# Fitting a nanobody to a ribbon-helix-helix protein

A surface that mixes charged, polar and greasy groups poses a chemical problem: a binder has to cover the hydrocarbon without leaving buried polar atoms short of partners. The site here, made of helices and glycine-rich loop segments, belongs to a ribbon-helix-helix domain-containing protein from Alphaproteobacteria. The binder is a 123-residue nanobody. Every structure and outcome below comes from prediction, and no binding has been measured.

Target sequence: MSVKRSISLAGHRTSIALEPEFWDAVERLASVRGKSLAGFITEIDQSRGARNLASSVRVAVLKAITSGEGGA

Starting nanobody: QVQLVETGGGLVQAGGSLRLSCVASGGTSSILSMGWFRQAPGKERDFVAGIDRKGTLTYYQDSVKGRFTISRDNAKNTVYLQMNSLKPEDTAVYYCKAHLSDRDTDDTDTDVWGRGTLVTVSS

Here is the predicted structure of the unmutated complex.
């Protein structure tokens, strides 16, 4: 079940729908990197190219968890 | 209100080690993560390391990876930074930070900072 949140990305509000588990993970990843949630998602948004933003966030979470660190 | 107190700073020779401690008090249940930043004279405050509330998710600035270790003792509400193989460029005031979040919005997250502890690494 996805939860929609409105996030400010580079001065624009964008709606993102992620499962609660992914919201928890991405918030924790941003936090341990010393970044705001919006700041972390903005970095993902800027590097995703043509990929869907929600999908890009889920992939970033997957990569961080599978690397055995707080990720990159 | 959360308060943070850093200890463990001092003067050490290059190649040496120090352990910093940050004790959190007050409403600590709202802390999502804690971390260390440092500020050298004339420079911006830079991220060093972070750790989540459970202590299972950690992240390090590349320049300290393999040399510094962040850990926590939840029974003491304390976060540690073990600094090994210290270099003169590690000289800075080290600040503890707590990230408080209510999860309702990303725009209202609050950071709480300690007063800092000076680390001087001599060559």
């Amino acid at each position: 079940m996805s939860v929609k949140r409105s996030i400010s990305l580079a001065g624009h509000r964008t709606s993102i729908a992620l499962e609660p588990e992914f919201w928890d993970a991405v918030e924790r990843l941003a936090s341990v990197r010393g970044k705001s949630l919006a700041g972390f998602i903005t970095e993902i948004d800027q590097s995703r190219g043509a990929r869907n933003l929600a999908s890009s966030v889920r992939v970033a979470v997957l990569k961080a968890i599978t690397s055995g660190e707080g990720g990159a | 209100q959360v308060q943070l107190v850093e200890t463990g700073g001092g003067l050490v020779q290059a190649g040496g080690s120090l352990r910093l401690s940050c004790v959190a008090s007050g409403g600590t249940s709202s802390i999502l993560s804690m971390g260390w930043f440092r500020q050298a004279p004339g420079k911006e405050r830079d991220f060093v390391a972070g750790i989540d509330r459970k202590g299972t998710l950690t992240y390090y600035q590349d320049s300290v990876k393999g040399r510094f270790t962040i850990s926590r003792d939840n029974a003491k509400n304390t976060v540690y930074l073990q600094m090994n193989s210290l270099k003169p460029e590690d000289t800075a005031v080290y600040y503890c930070k707590a990230h408080l979040s209510d999860r309702d919005t990303d725009d209202t997250d609050t950071d709480v900072w300690g007063r800092g502890t000076l680390v001087t690494v001599s060559s």

Residues are numbered sequentially along each chain, not by an antibody scheme. Each candidate makes one substitution in the reference, meaning the best design so far.

## 1. Lys97 to Leu

What happens when Lys97, at the base of the binder's CDR3, becomes an uncharged leucine?

Result: The candidate scores far below the reference. Lys97 only grazes target Gly34, yet with leucine the complex has no reliable predicted arrangement. So slight a contact does not explain the loss; the lysine may help support the loop.

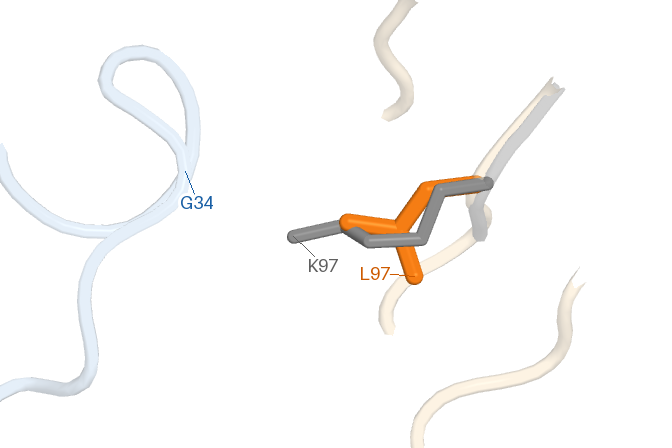
Lys97 to Leu, overlaid on the earlier pose near target Gly34, with the old side chain gray, the new one orange and target residues blue. Only one of the repeated predictions is pictured each time, with dashes for its possible hydrogen bonds; a bond that most other predictions lack is treated as absent in the text.

## 2. Ser33 to Tyr

How does the design fare with a bulky tyrosine in place of Ser33 in CDR1?

Result: It is predicted to bind much more weakly. Ser33 hydrogen-bonds to target Ser31, including its backbone, and rests against Ser31 and Val32. With tyrosine, the binder's placement becomes uncertain. The ring probably cannot present its hydroxyl where the short serine does.

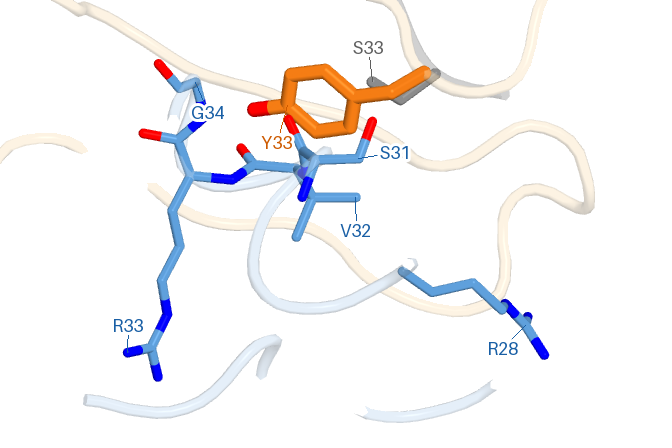
Ser33 to Tyr, overlaid on the earlier pose beside target Ser31, Val32 and Arg33.

## 3. His99 to Leu

Can leucine stand in for His99 in CDR3?

Result: The substitution is predicted to be harmful. His99 both lies against target Ser31 and hydrogen-bonds to it, while the leucine candidate has no dependable pose. Leucine offers similar bulk but no polar atoms in its side chain, so the missing bond is a plausible cause.

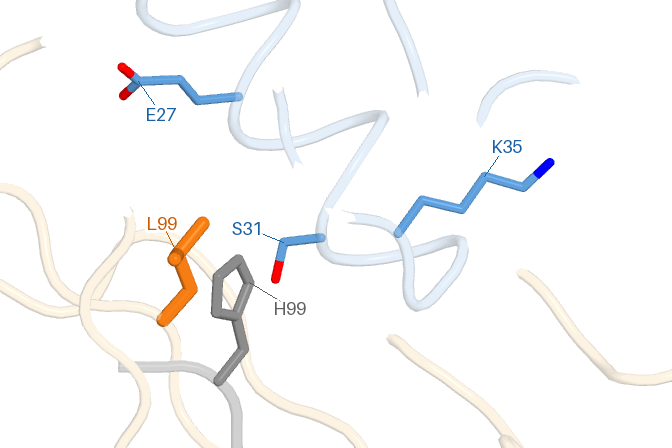
His99 to Leu near target Glu27, Ser31 and Lys35.

## 4. Tyr59 to Arg

What follows from changing Tyr59 in CDR2 to a flexible, charged arginine?

Result: The modelled interaction gets much stronger. Tyrosine lies against target Val32 and Arg33. Arginine keeps the Arg33 contact, reaches Gly71 and hydrogen-bonds to the backbone of Val32. Carbonyls near the end of a helix often lack partners, which may be why a long donor suits this spot.

The interface also shifts. Binder Asp52, Arg53 and Lys54 settle against target Arg28, while binder Phe47 leaves Val32 and Arg33, and binder Ser33 loses its bond to the Ser31 backbone. This candidate becomes the reference.

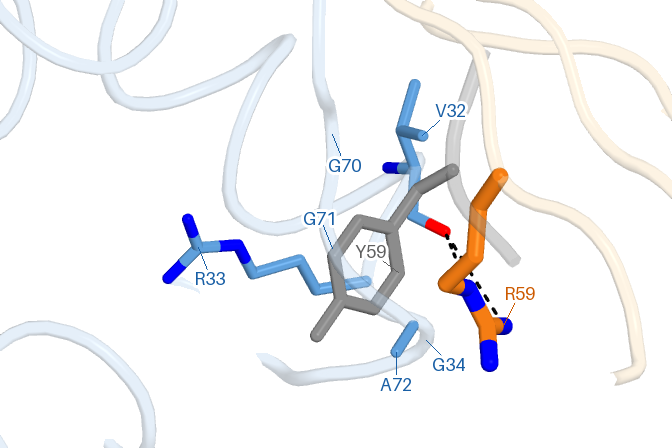
Tyr59 to Arg among target Val32, Arg33, Gly70 and Gly71.

## 5. Asp106 to Thr

With Arg59 in place, what does a neutral threonine do at Asp106 in CDR3?

Result: It is expected to reduce affinity. Asp106 forms a salt bridge with target Arg13, whereas threonine makes no lasting contact. Losing a negative charge near a basic stretch of the target may account for the cost.

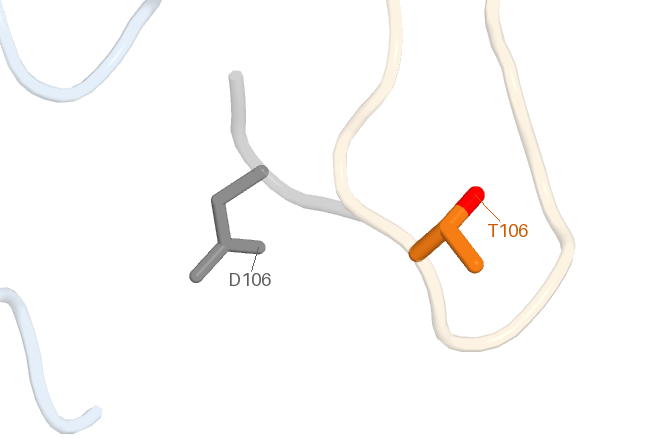
Asp106 to Thr, with the old binder overlaid on the new pose and no target residue close enough to draw.

## 6. Leu32 to Val

What comes of shortening Leu32 in CDR1 to valine?

Result: The modelled interaction gets weaker. Leucine lies against target Glu27 and Ser31; valine keeps Ser31 but trades Glu27 for Arg28. Both are hydrophobic, so the difference probably lies in leucine's reach and shape.

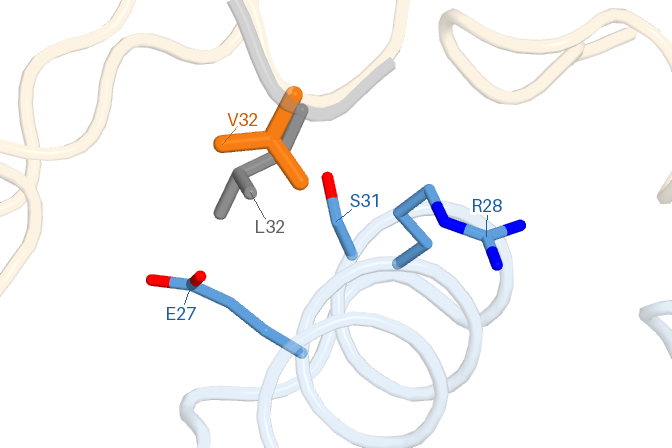
Leu32 to Val beside target Glu27, Arg28 and Ser31.

## 7. Ser33 to Pro

How does a compact, rigid proline compare with Ser33 in CDR1?

Result: It scores far below the reference, and no trustworthy complex emerges. Serine hydrogen-bonds to target Ser31 and nestles against Ser31 and Val32. Proline has no hydroxyl for that bond and may also distort the binder's backbone.

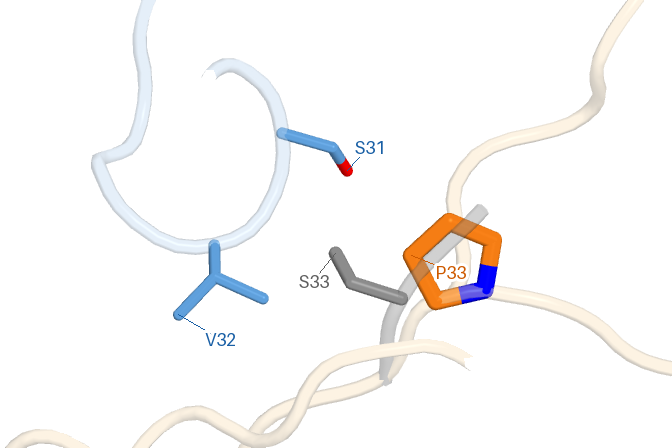
Ser33 to Pro, overlaid on the earlier pose at target Ser31 and Val32.

## 8. Ser33 to Ala

What if Ser33 becomes alanine, losing only its hydroxyl?

Result: A large drop in affinity is predicted, and the pose is again unresolved. Alanine should fit wherever serine does, so crowding is an unlikely cause. Tyrosine, proline and alanine together suggest that the short hydroxyl facing target Ser31 is what counts.

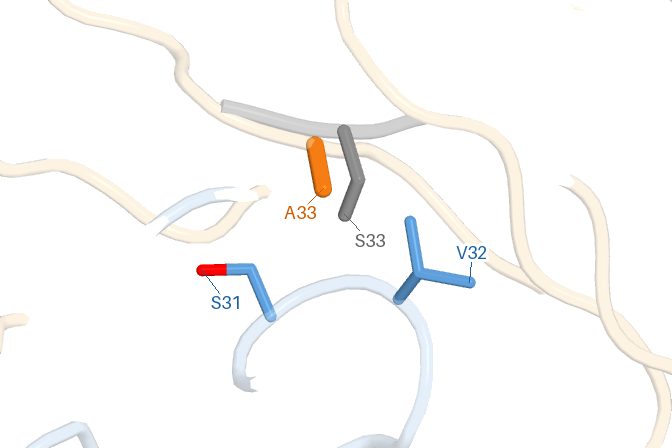
Ser33 to Ala next to target Ser31 and Val32.

## 9. Leu57 to Gln

What is the effect of a polar glutamine at Leu57 in CDR2?

Result: The substitution is predicted to be very harmful. Leucine sits against target Leu29, Ala64, Ile65 and Gly70, a largely nonpolar patch. The glutamine candidate finds no convincing position, probably because its amide would give up water for a surface that offers little in return.

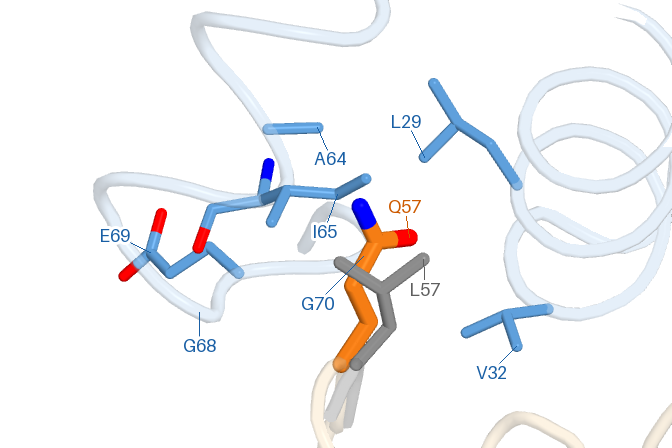
Leu57 to Gln, overlaid on the earlier pose near target Leu29, Ala64, Ile65 and Gly70.

## 10. Arg103 to His

Does replacing Arg103 in CDR3 with histidine change anything?

Result: The change is predicted to be harmless, with no real gain. Neither residue keeps a persistent contact with the target, which suggests that little depends on this side chain. The reference keeps arginine.

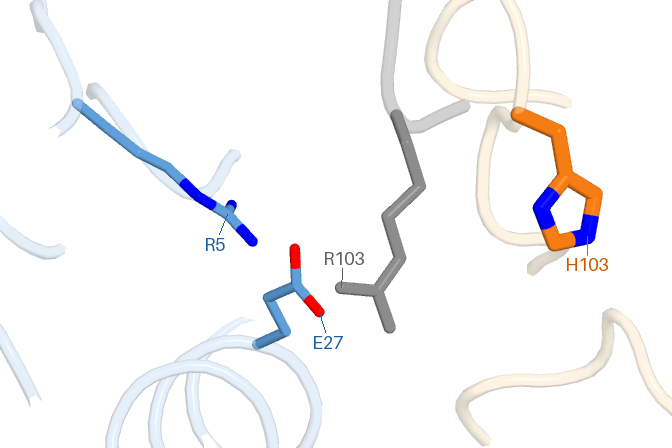
Arg103 to His, with target Arg5 and Glu27.

## 11. Asp106 to Glu

What happens when Asp106 in CDR3 grows by one carbon to glutamate?

Result: The candidate scores about level with the reference. The salt bridge to target Arg13 disappears, and glutamate only brushes Ser6 and Ile7. Set beside threonine, this suggests that keeping the negative charge matters more than that particular pairing. Aspartate stays.

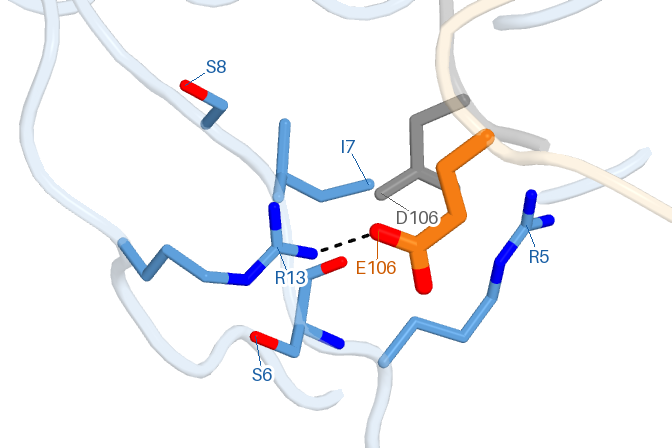
Asp106 to Glu near target Ser6, Ile7 and Arg13.

## 12. Ile51 to Asp

How does the design respond to a charged aspartate at Ile51 in CDR2?

Result: Predicted binding becomes far weaker, with no well-defined pose. Ile51 makes only glancing contact with target Val32, too little to explain this. The position usually points into a nanobody's core, where a charge could unsettle CDR2.

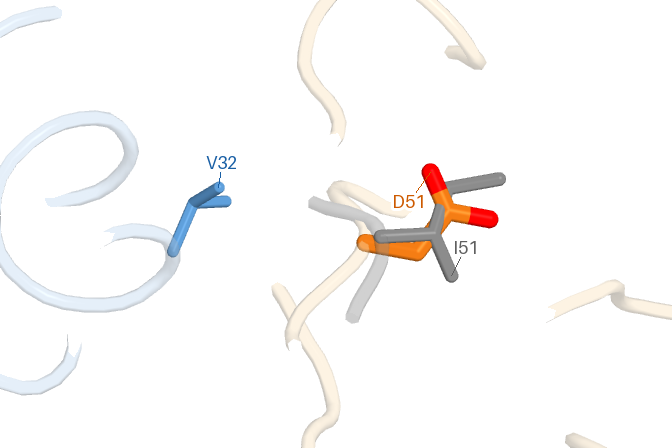
Ile51 to Asp near target Val32.

## 13. Asp106 to Ile

What does a hydrophobic isoleucine do in place of Asp106 in CDR3?

Result: It is expected to reduce affinity sharply. The salt bridge with target Arg13 gives way to packing against Arg5, Ile7, Trp23 and Leu37. These contacts look attractive but evidently do not make up for the change; a greasy residue may draw the loop into a less suitable position.

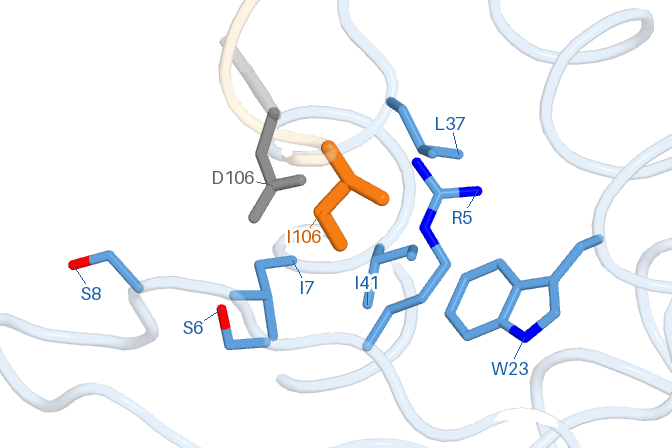
Asp106 to Ile among target Arg5, Ile7, Trp23 and Leu37.

## 14. Arg59 to Ile

Can isoleucine take over from Arg59 in CDR2?

Result: The modelled interaction gets much weaker, and the binder cannot be placed with confidence. Arginine hydrogen-bonds to the backbone of target Val32 and lies along Arg33 and Gly71. Isoleucine is shorter and its side chain cannot donate that bond. As with the earlier tyrosine, packing alone appears to be a poor substitute.

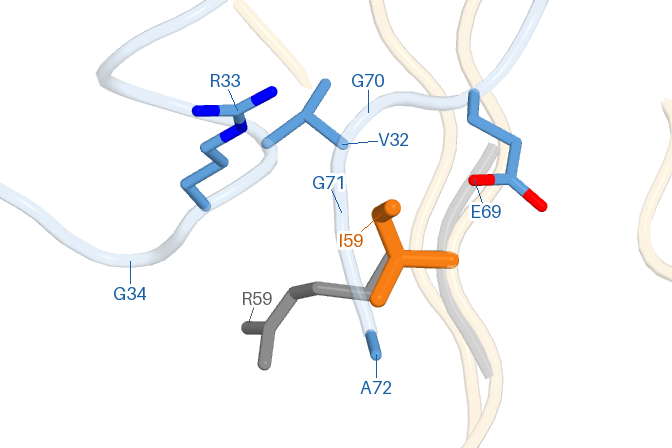
Arg59 to Ile, overlaid on the earlier pose near target Val32, Arg33 and Gly71.

## 15. Asp106 to Leu

How does leucine, branched differently from isoleucine, fare at Asp106?

Result: It scores far below the reference. The aspartate that pairs with target Arg13 is gone, and the predicted pose is unreliable. Across this position's variants, an acid is tolerated, a neutral polar residue costs something and hydrocarbon costs most, pointing to a preference for charge.

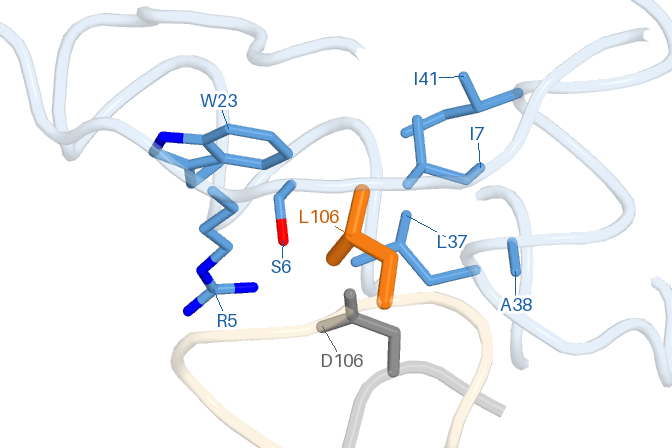
Asp106 to Leu near target Ile7, Trp23, Leu37 and Ile41.

## 16. Thr56 to Ile

What results from turning Thr56 in CDR2 into isoleucine?

Result: The substitution is expected to enhance affinity. Threonine only skims target Arg28 and Gly68, whereas isoleucine packs against Ile65. It keeps threonine's branched shape and probably extends the nonpolar contact made by its binder neighbour Leu57. This candidate, carrying Ile56 and Arg59, becomes the reference.

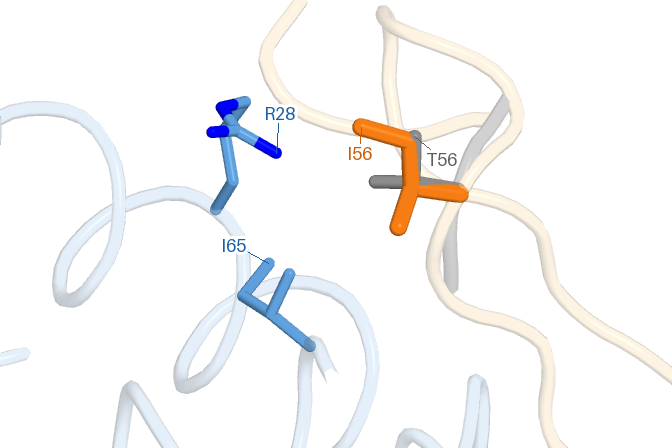
Thr56 to Ile beside target Arg28 and Ile65.

## 17. Leu32 to Val

With Ile56 now present, how does valine at Leu32 in CDR1 compare?

Result: Once more the candidate is predicted to bind more weakly. Valine keeps leucine's contacts with target Glu27 and Ser31 and adds Arg28, and binder Ser101 gains a hydrogen bond to Glu27. However, binder Ser33 no longer rests on target Val32. The shorter side chain may seat CDR1 less snugly, though the contacts do not settle the cause.

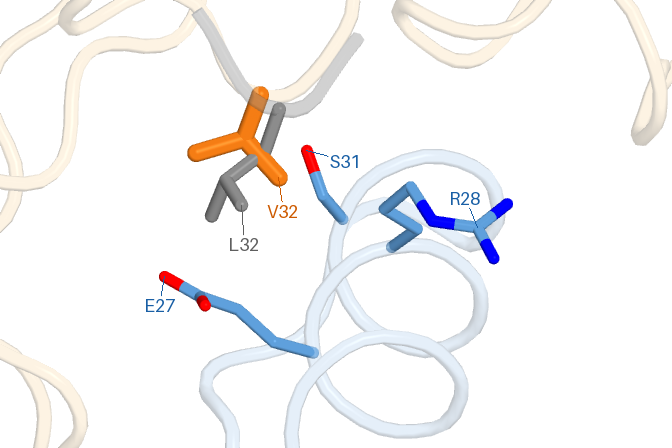
Leu32 to Val with target Glu27, Arg28 and Ser31.

## 18. Leu57 to Trp

What happens when Leu57 in CDR2 is enlarged to tryptophan?

Result: Predicted affinity is essentially unchanged. Tryptophan keeps the contacts with target Leu29, Ala64 and Ile65, trades Gly68 for Arg28 and Gly70, and hydrogen-bonds to the Ala64 backbone. Binder Lys54 also gains a salt bridge with target Asp24.

Against this, binder Ile56 loses target Ile65, Thr58 loses its backbone bond to Gly68, and Arg59 loses Gly70. The ring seems to suit the nonpolar patch at its neighbours' expense. Leucine stays.

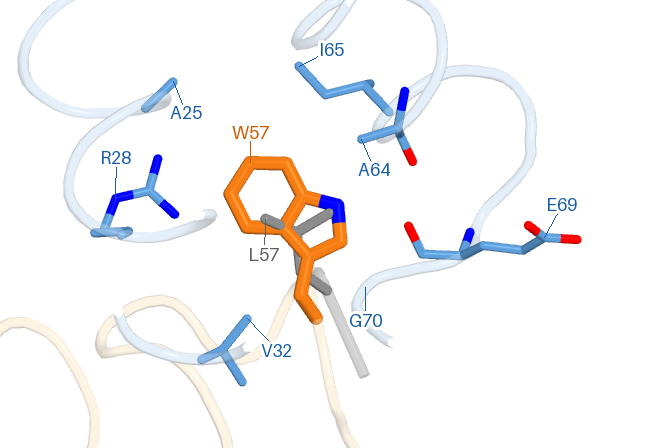
Leu57 to Trp among target Arg28, Ala64, Ile65 and Gly70.

## 19. His99 to Ser

Can a small polar serine replace His99 in CDR3?

Result: The modelled interaction gets weaker. Histidine packs and hydrogen-bonds at target Ser31, which serine hardly reaches. Binder Asp106 gains a salt bridge with target Arg13, a bond to the Ser8 backbone and contact with Ala38, but these do not compensate. Considering leucine too, position 99 appears to need both reach and polarity.

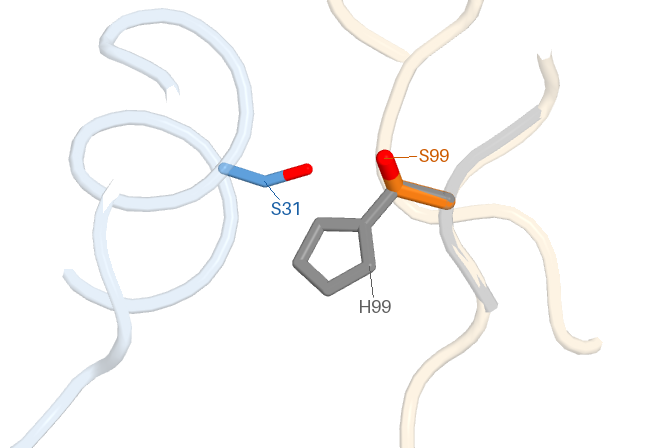
His99 to Ser facing target Ser31.

## What the target asks of a binder

The best design is candidate 16, which combines Tyr59 to Arg with Thr56 to Ile. It scores far above the starting nanobody, although its predicted interface is only moderately confident.

Final sequence: QVQLVETGGGLVQAGGSLRLSCVASGGTSSILSMGWFRQAPGKERDFVAGIDRKGILTRYQDSVKGRFTISRDNAKNTVYLQMNSLKPEDTAVYYCKAHLSDRDTDDTDTDVWGRGTLVTVSS

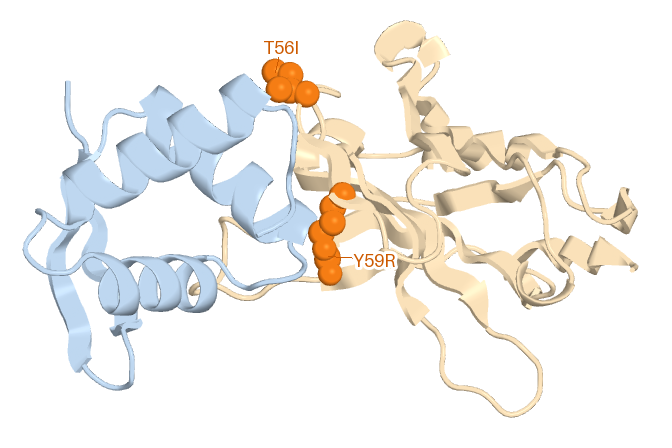
The final complex, with the target pale blue, the binder pale orange and the side chains changed from the start shown as orange spheres.

The predictions favor a binder that leans heavily on CDR2. Nonpolar side chains at positions 56 and 57 cover the target patch of Leu29, Ala64 and Ile65, with tryptophan at 57 offering no advantage over leucine. Position 59 favors arginine, a long donor that reaches the backbone of target Val32. Binder Thr58 also pairs its backbone with target Gly68 and Gly70, and Asp52 and Arg53 form salt bridges with target Arg28 and Asp24 respectively, but no substitution tests these.

Around target Ser31, the predictions favor a short hydroxyl at binder position 33, histidine at 99 and leucine over valine at 32. They also favor an acid at 106, even though it has no steady contact in the final model.

The changes they disfavor are glutamine at 57, hydrocarbon at 59, 99 or 106, and the tested replacements of Ile51 and Lys97, which hardly touch the target but may support the binder's loops.